The target was the Thoeris protein ThsB TIR-like domain-containing protein from an unclassified Rhodococcus.

Target sequence: MTKTRVFVSFDYDYDLDLKNFLIGQSKNAGSPFEISDWSIKTASPGWKEEARRRIRASDVVAVICGTNTNTASGVAYELSLAQQEGINYFLLWGRSGQTCRKPSSAKTTDQIYRWTWDNLKALIGGSR

Starting minibinder: MDAEEVAEKYLKEKGFSVEEADSKALKKLFQDLISLADRIKGNEFGLSEEEKKDLLKNMFEEFKKDFDEKDKEILEEMRKEILE

Binding was never measured, and every structure and outcome below is a computed prediction.

## Round 1

F63→V shortened a side chain in binder helix 3 that lay against target D17 and N20. With it in place, the target was predicted to be engaged about as well as by the baseline, the starting design, which was retained. Valine kept N20 but lost D17, suggesting that the ring's full reach was dispensable here.

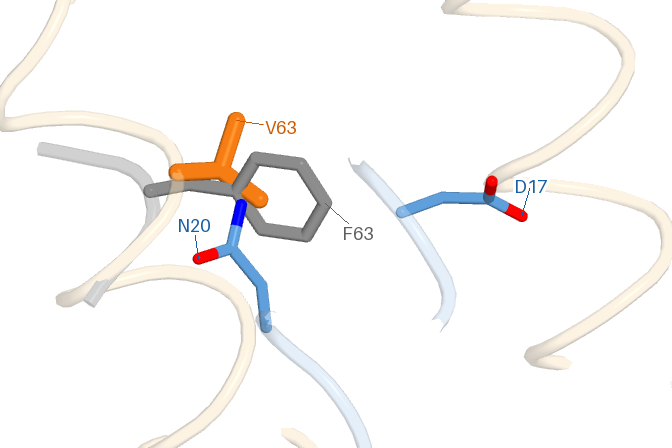
F63→V beside target D17 and N20, with the old side chain gray, the new one orange and target residues blue. The close-ups each come from a single predicted structure, whose polar contacts are dashed; only those that persist from model to model count as bonds in the text.

## Round 2

The replacements were K28→L + F45→I + D54→N + M59→Q. Binder loop residue F45 had rested on target F21 and W115, and M59 on F21, while K28 and D54 grazed target Y14 and N28, respectively. The predicted outcome was a decline in binding, and the set was dropped. No reliable complex emerged. Weaker nonpolar cover for target F21 was a possible cause, although no replacement was isolated.

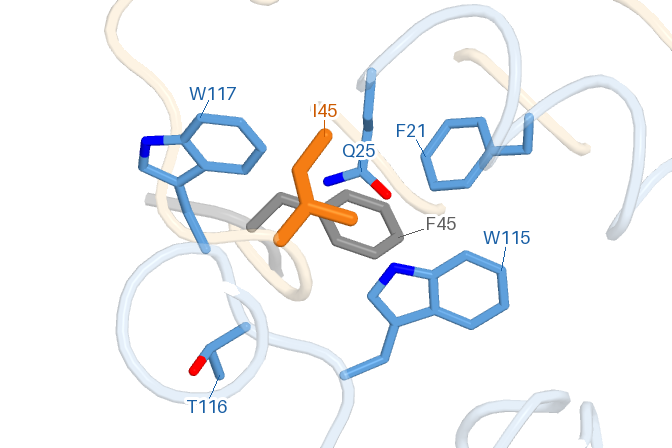
F45→I with target F21, Q25, W115, T116 and W117.

## Round 3

E62→Q removed a charge from binder helix 3, where glutamate contacted target N20 and I23 and formed a salt bridge with K27. The variant was classified as neutral for predicted affinity and was not kept. Glutamine preserved the packing and hydrogen-bonded to K27, so the charge appeared unnecessary.

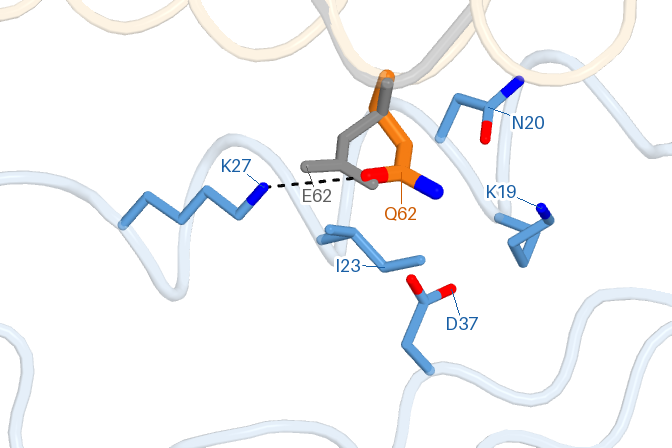
E62→Q with target K19, N20, I23, K27 and D37.

## Round 4

F63→T put a small polar residue in place of the binder ring that touched target D17 and N20. It had a neutral influence on modelled binding, and the baseline stood. Threonine hydrogen-bonded to N20, perhaps offsetting the lost packing. Elsewhere, binder L36 reached target L18, and binder E44 lost its hydrogen bond to target S96.

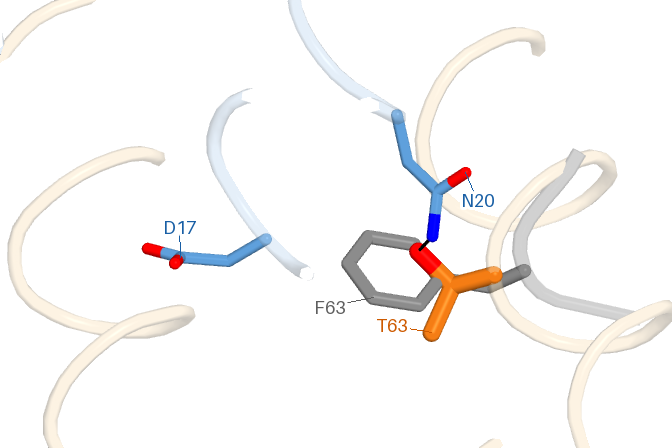
F63→T with target D17 and N20.

## Round 5

L55→T altered a residue of binder helix 3 that sat against target F21, G24 and Q25. The target was predicted to be engaged far better, and this variant became the baseline.

Threonine kept those contacts and added a hydrogen bond to target N28. Its methyl and hydroxyl groups probably suited a site where an aromatic surface met a polar loop. Binder E51, M59 and F63 also gained packing on target N28, N20 and L16, respectively, although binder D66 lost its hydrogen bond to N20.

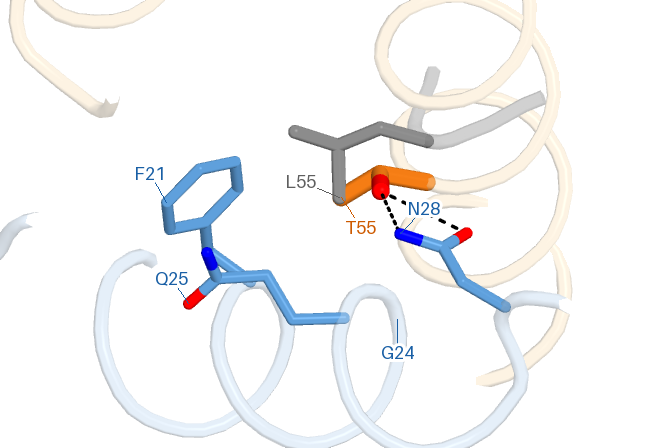
L55→T with target F21, G24, Q25 and N28.

## Round 6

The binder received D32→E + L33→F + N58→L. D32 had lain against target D17, despite their like charges, and formed a salt bridge with R95. L33 had brushed D17, and N58 had contacted target G24 and K27. Predicted binding declined, and the set was discarded. L58 kept its packing, but E32 lost the salt bridge and F33 made no stable contact. The longer acid may have fitted poorly between target D17 and R95.

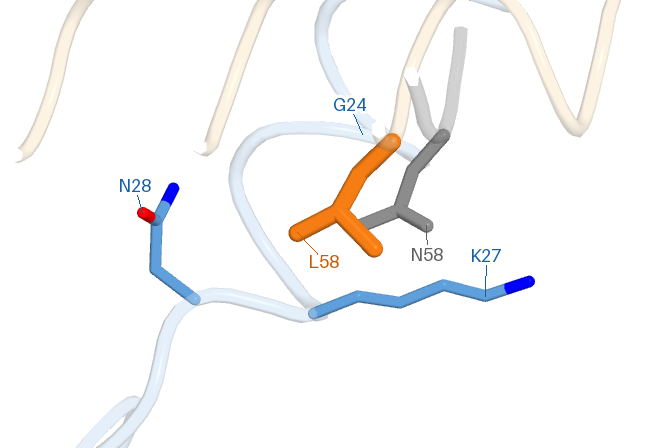
N58→L with target G24, K27 and N28.

## Round 7

F45→S + T55→H + M59→W + F63→Q changed the binder residues at 45, 55 and 59 that covered target F21, along with F63, which met target L16, D17 and N20. The variant was classified as strongly reducing predicted affinity and was rejected. The model could not place the binder with confidence. Removing a ring on one side of F21 while adding bulk on another may have spoiled the fit.

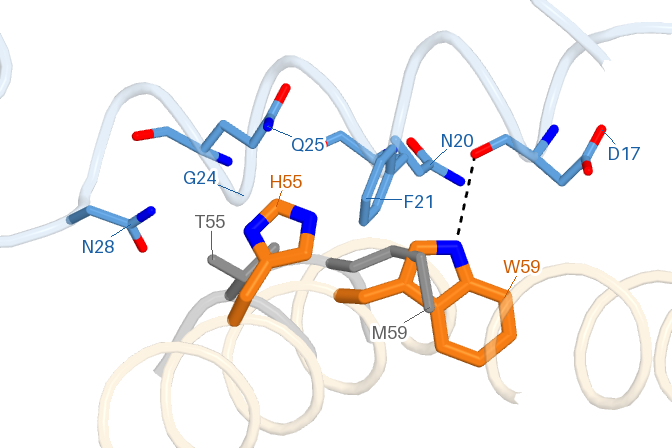
T55→H + M59→W with target D17, N20, F21, G24, Q25 and N28.

## Round 8

This round combined R39→M + E44→W + F45→L + E62→D. Binder R39 had hydrogen-bonded to the target G94 backbone and S96, and E44 to S96. F45 had lain on target F21 and W115, and E62 had paired with K27. The combination strongly disfavored modelled binding and was not adopted. The binding pose was uncertain. Losing both the polar links to the target loop and the F45 ring could have been responsible.

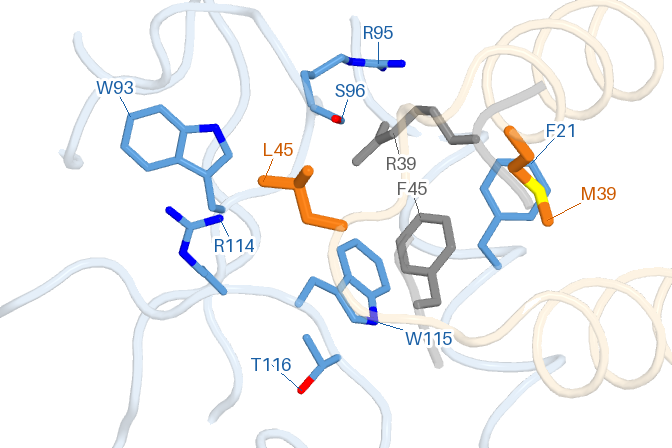
R39→M + F45→L with target F21, W93, R95, S96, R114, W115 and T116.

## Round 9

The replacements were L47→N + E62→V + L75→Y + E84→Q. Binder loop residue L47 had leaned on target W117, and E62 had contacted target N20, I23 and K27. L75 and E84 had no lasting target contact. The target was predicted to be engaged worse than by the baseline, which remained. N47 still touched W117, but V62 only skimmed I23 and K27. An amide was plausibly a poorer partner for tryptophan than leucine, although this was not tested alone.

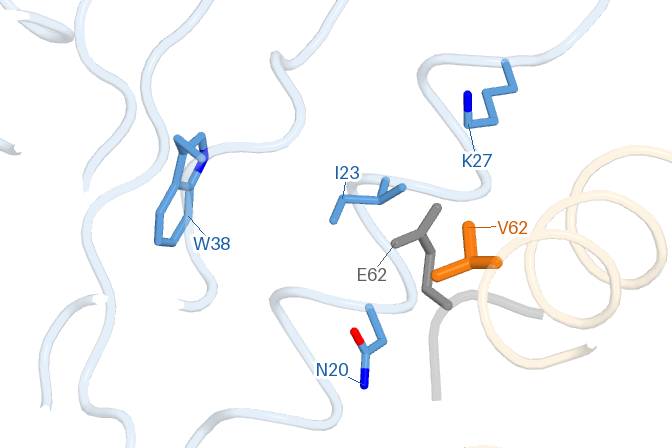
E62→V with target N20, I23, K27 and W38.

## Round 10

The binder received F45→V + E51→F + D54→L + N58→L. F45 had covered target F21 and W115, while the polar residues of helix 3 had lain near target G24, K27 and N28. The predicted outcome was a large decline, and nothing was carried forward. No dependable pose was found. The missing ring, the nonpolar side chains facing target N28, or both may have contributed.

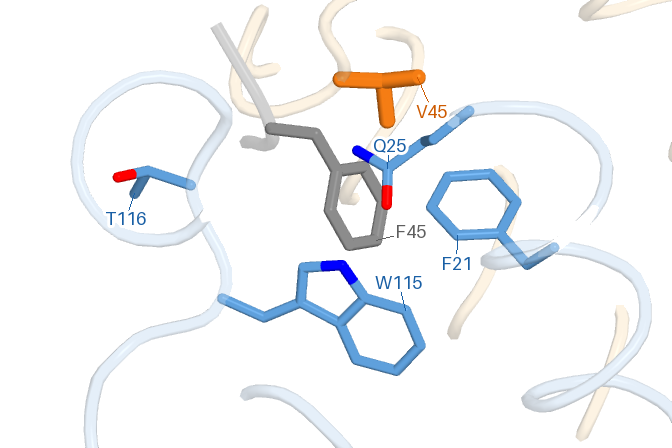
F45→V with target F21, Q25, W115 and T116.

## Round 11

The set was D32→E + L33→F + L47→F + F63→M. Binder D32 and L33 had adjoined target D17, with D32 also pairing with R95. L47 had touched target W117, and F63 had touched L16, D17 and N20. The variant was classified as strongly affinity-reducing in the model and was discarded.

F47 spread onto target F21 and Q25, but M63 retained only N20, and E32 again lacked the salt bridge. As in round 6, binder T55 lost target G24, hinting that the shared replacements at 32 and 33 disturbed the seating of the helices.

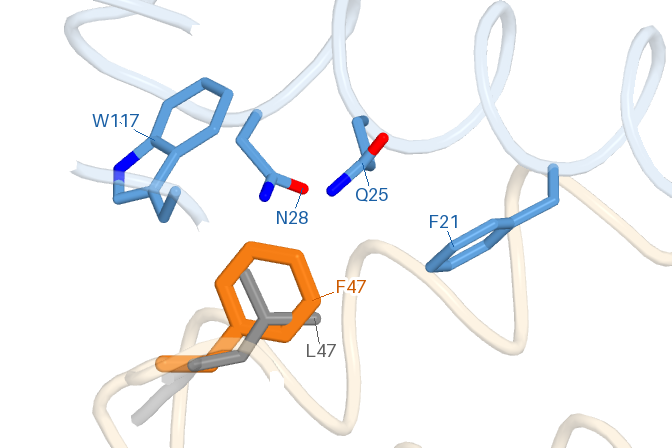
L47→F with target F21, Q25, N28 and W117.

## Round 12

F45→Y + N58→M + D66→Y changed the binder ring on target F21 and W115, the residue over target G24 and K27, and an aspartate with no persistent contact. The set had a neutral influence on predicted binding and was not kept.

Y45 preserved the packing and a backbone hydrogen bond with target W117, consistent with a preference for an aromatic residue there. M58 kept its contacts, and Y66 reached target L16 and hydrogen-bonded to K19. Binder R39 lost its bond to the target G94 backbone, possibly cancelling those gains.

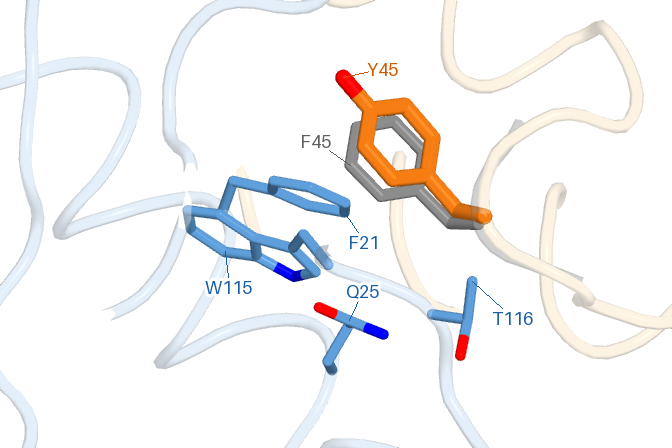
F45→Y with target F21, Q25, W115 and T116.

## Round 13

E62→V was tested alone, replacing the binder glutamate that met target N20, I23 and K27. The target was predicted to be engaged about as well as by the baseline, which was retained. Valine packed on N20 and I23 without the salt bridge, again suggesting that the charge was optional. This replacement alone therefore seemed insufficient to explain round 9.

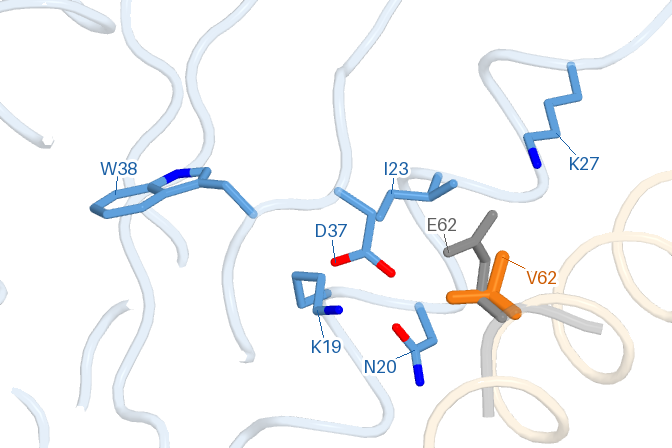
E62→V with target K19, N20, I23, K27, D37 and W38.

## Round 14

L36→K introduced a charge into binder helix 2, where leucine had rested on target F21. The predicted outcome was a large decline in binding, and leucine was kept. The complex could no longer be modelled confidently. Lysine probably had to shed its water in a nonpolar site without an adequate partner for its charge.

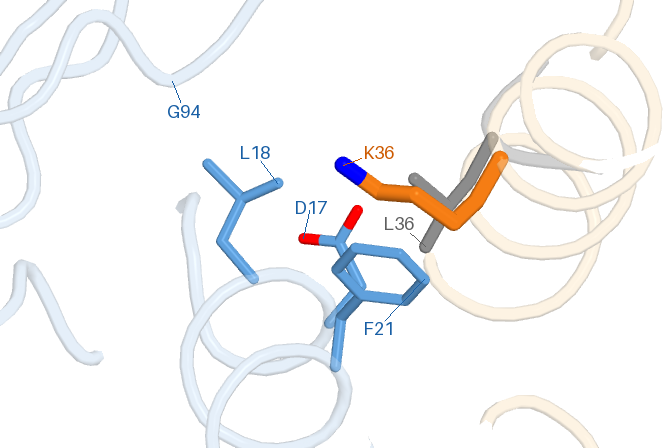
L36→K with target D17, L18, F21 and G94.

## Round 15

K28→M replaced a lysine in binder helix 2 that made only glancing contact with target Y14. The variant was classified as neutral for predicted affinity and was set aside. Methionine packed on Y14, and binder D66 gained a salt bridge with target K19. These contacts may have been too peripheral to matter.

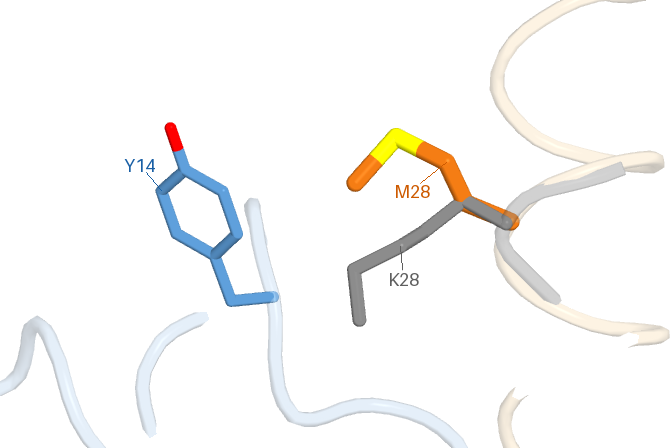
K28→M with target Y14.

## Round 16

The replacements were Y10→F + D38→S + D54→E + D66→Y. Of these binder residues, D54 had grazed target N28, and the others had no stable contact. The set favored predicted binding and became the baseline.

The longer E54 packed on target N28 and hydrogen-bonded to the A29 backbone. Y66 again met target L16 and K19, while F10 and S38 stayed clear of the target. Added reach at both ends of the helix 3 contact surface was a plausible explanation, but no replacement was isolated, and Y66 had also appeared in the neutral round 12.

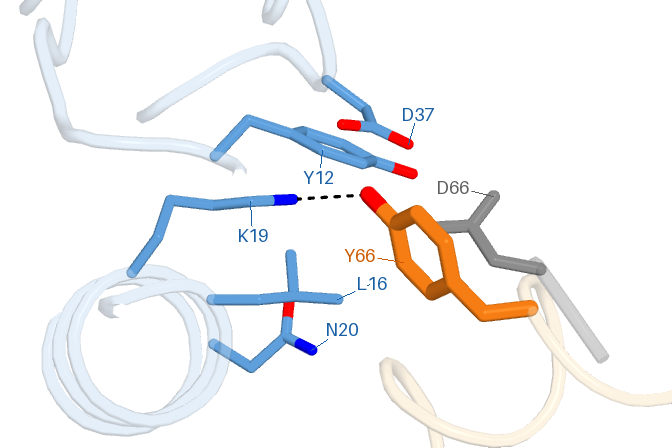
D66→Y with target Y12, L16, K19, N20 and D37.

## Round 17

The binder received I40→V + E50→K + E62→V. Binder I40 had touched target F21, and E50 had no steady partner. E62 still paired with target K27 but now also lay near the like-charged D37. The target was predicted to be engaged better, and the variant became the baseline.

V40 kept F21, V62 packed on target N20, I23 and K27, and K50 remained off the interface. Binder N58 gained a hydrogen bond to target N28, whereas R39 lost target S96 and T55 lost G24 and Q25. Relief of repulsion from D37 may have helped in this background, but E62→V alone had been neutral earlier, so the credit could not be assigned.

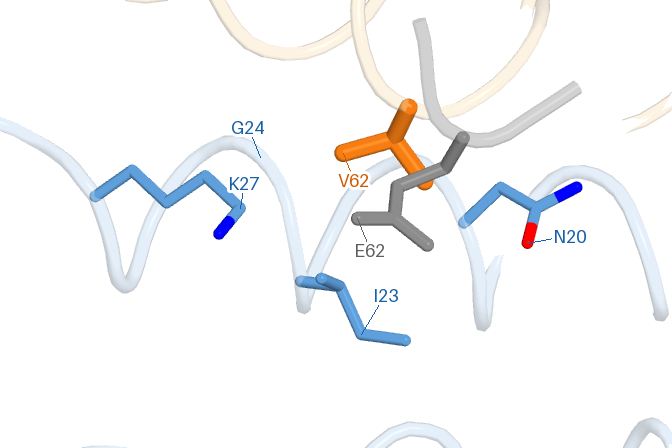
E62→V with target N20, I23, G24 and K27.

## Round 18

F63→Y added a hydroxyl to the binder ring lying on target D17 and N20. The predicted outcome was a decline, and phenylalanine was retained. Tyrosine kept only N20. Because valine and threonine had also lost D17 without penalty on the starting design, poor accommodation of the larger side chain seemed a likelier cause than the lost contact.

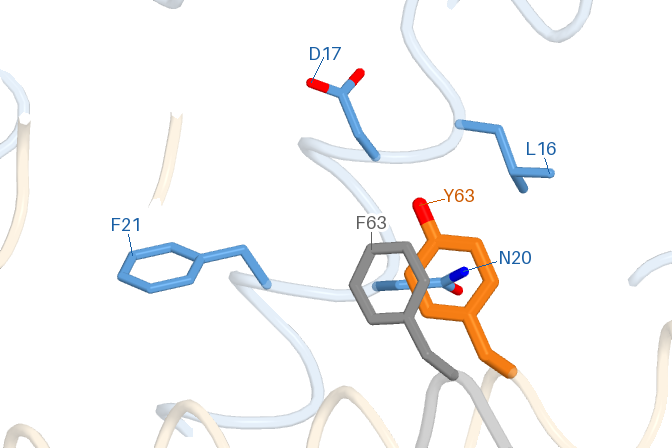
F63→Y with target L16, D17, N20 and F21.

## Round 19

A21→K replaced an alanine in binder helix 2 that had no lasting target contact. The variant was classified as neutral for predicted affinity and was not adopted. Lysine likewise made no stable contact, presumably because the position lay outside the interface.

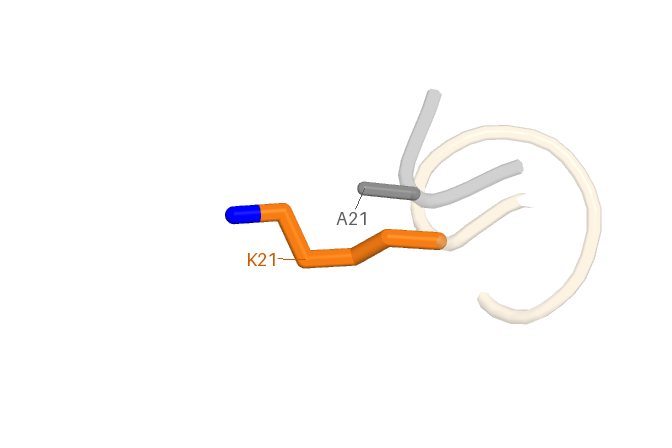
A21→K, with no target residue close enough to be drawn.

## Final design and target preferences

The best design came from round 17 and carried Y10→F + D38→S + I40→V + E50→K + D54→E + L55→T + E62→V + D66→Y. It was predicted to bind far better than the starting design, with a confidently modelled interface.

Final sequence: MDAEEVAEKFLKEKGFSVEEADSKALKKLFQDLISLASRVKGNEFGLSEKEKKETLKNMFEVFKKYFDEKDKEILEEMRKEILE

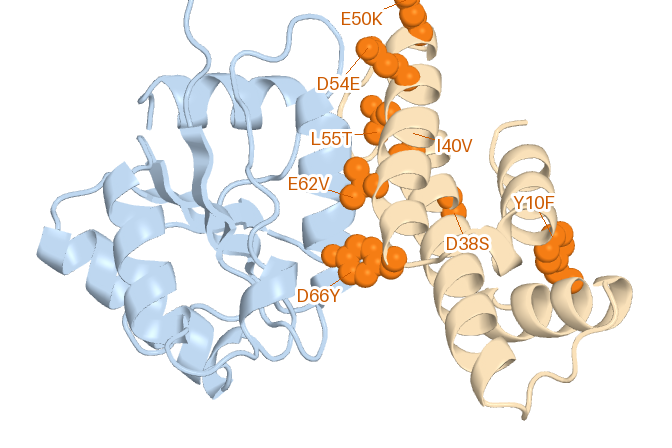
The final complex, with the target pale blue, the binder pale orange and side chains that differ from the start as orange spheres.

The predictions favored nonpolar cover for target F21, supplied by binder L36, V40, F45 and M59. An aromatic residue at 45 also covered target W115, with L47 on the neighboring W117. Toward target N28 and A29, they favored polar groups on helix 3: above all T55, the only replacement to improve predicted binding on its own, accompanied by E54 and N58. Binder D32 lay against target D17, R39 bonded to the G94 backbone, and Y66 bonded to target K19 and packed on target I40, although their separate contributions were unresolved. Binder position 62 needed no charge, and 63 tolerated smaller residues in the starting design.

The predictions argued against lysine at binder position 36 and tyrosine at 63. They also disfavored every set that removed the ring at 45 or contained D32→E + L33→F, although those replacements were never tested singly.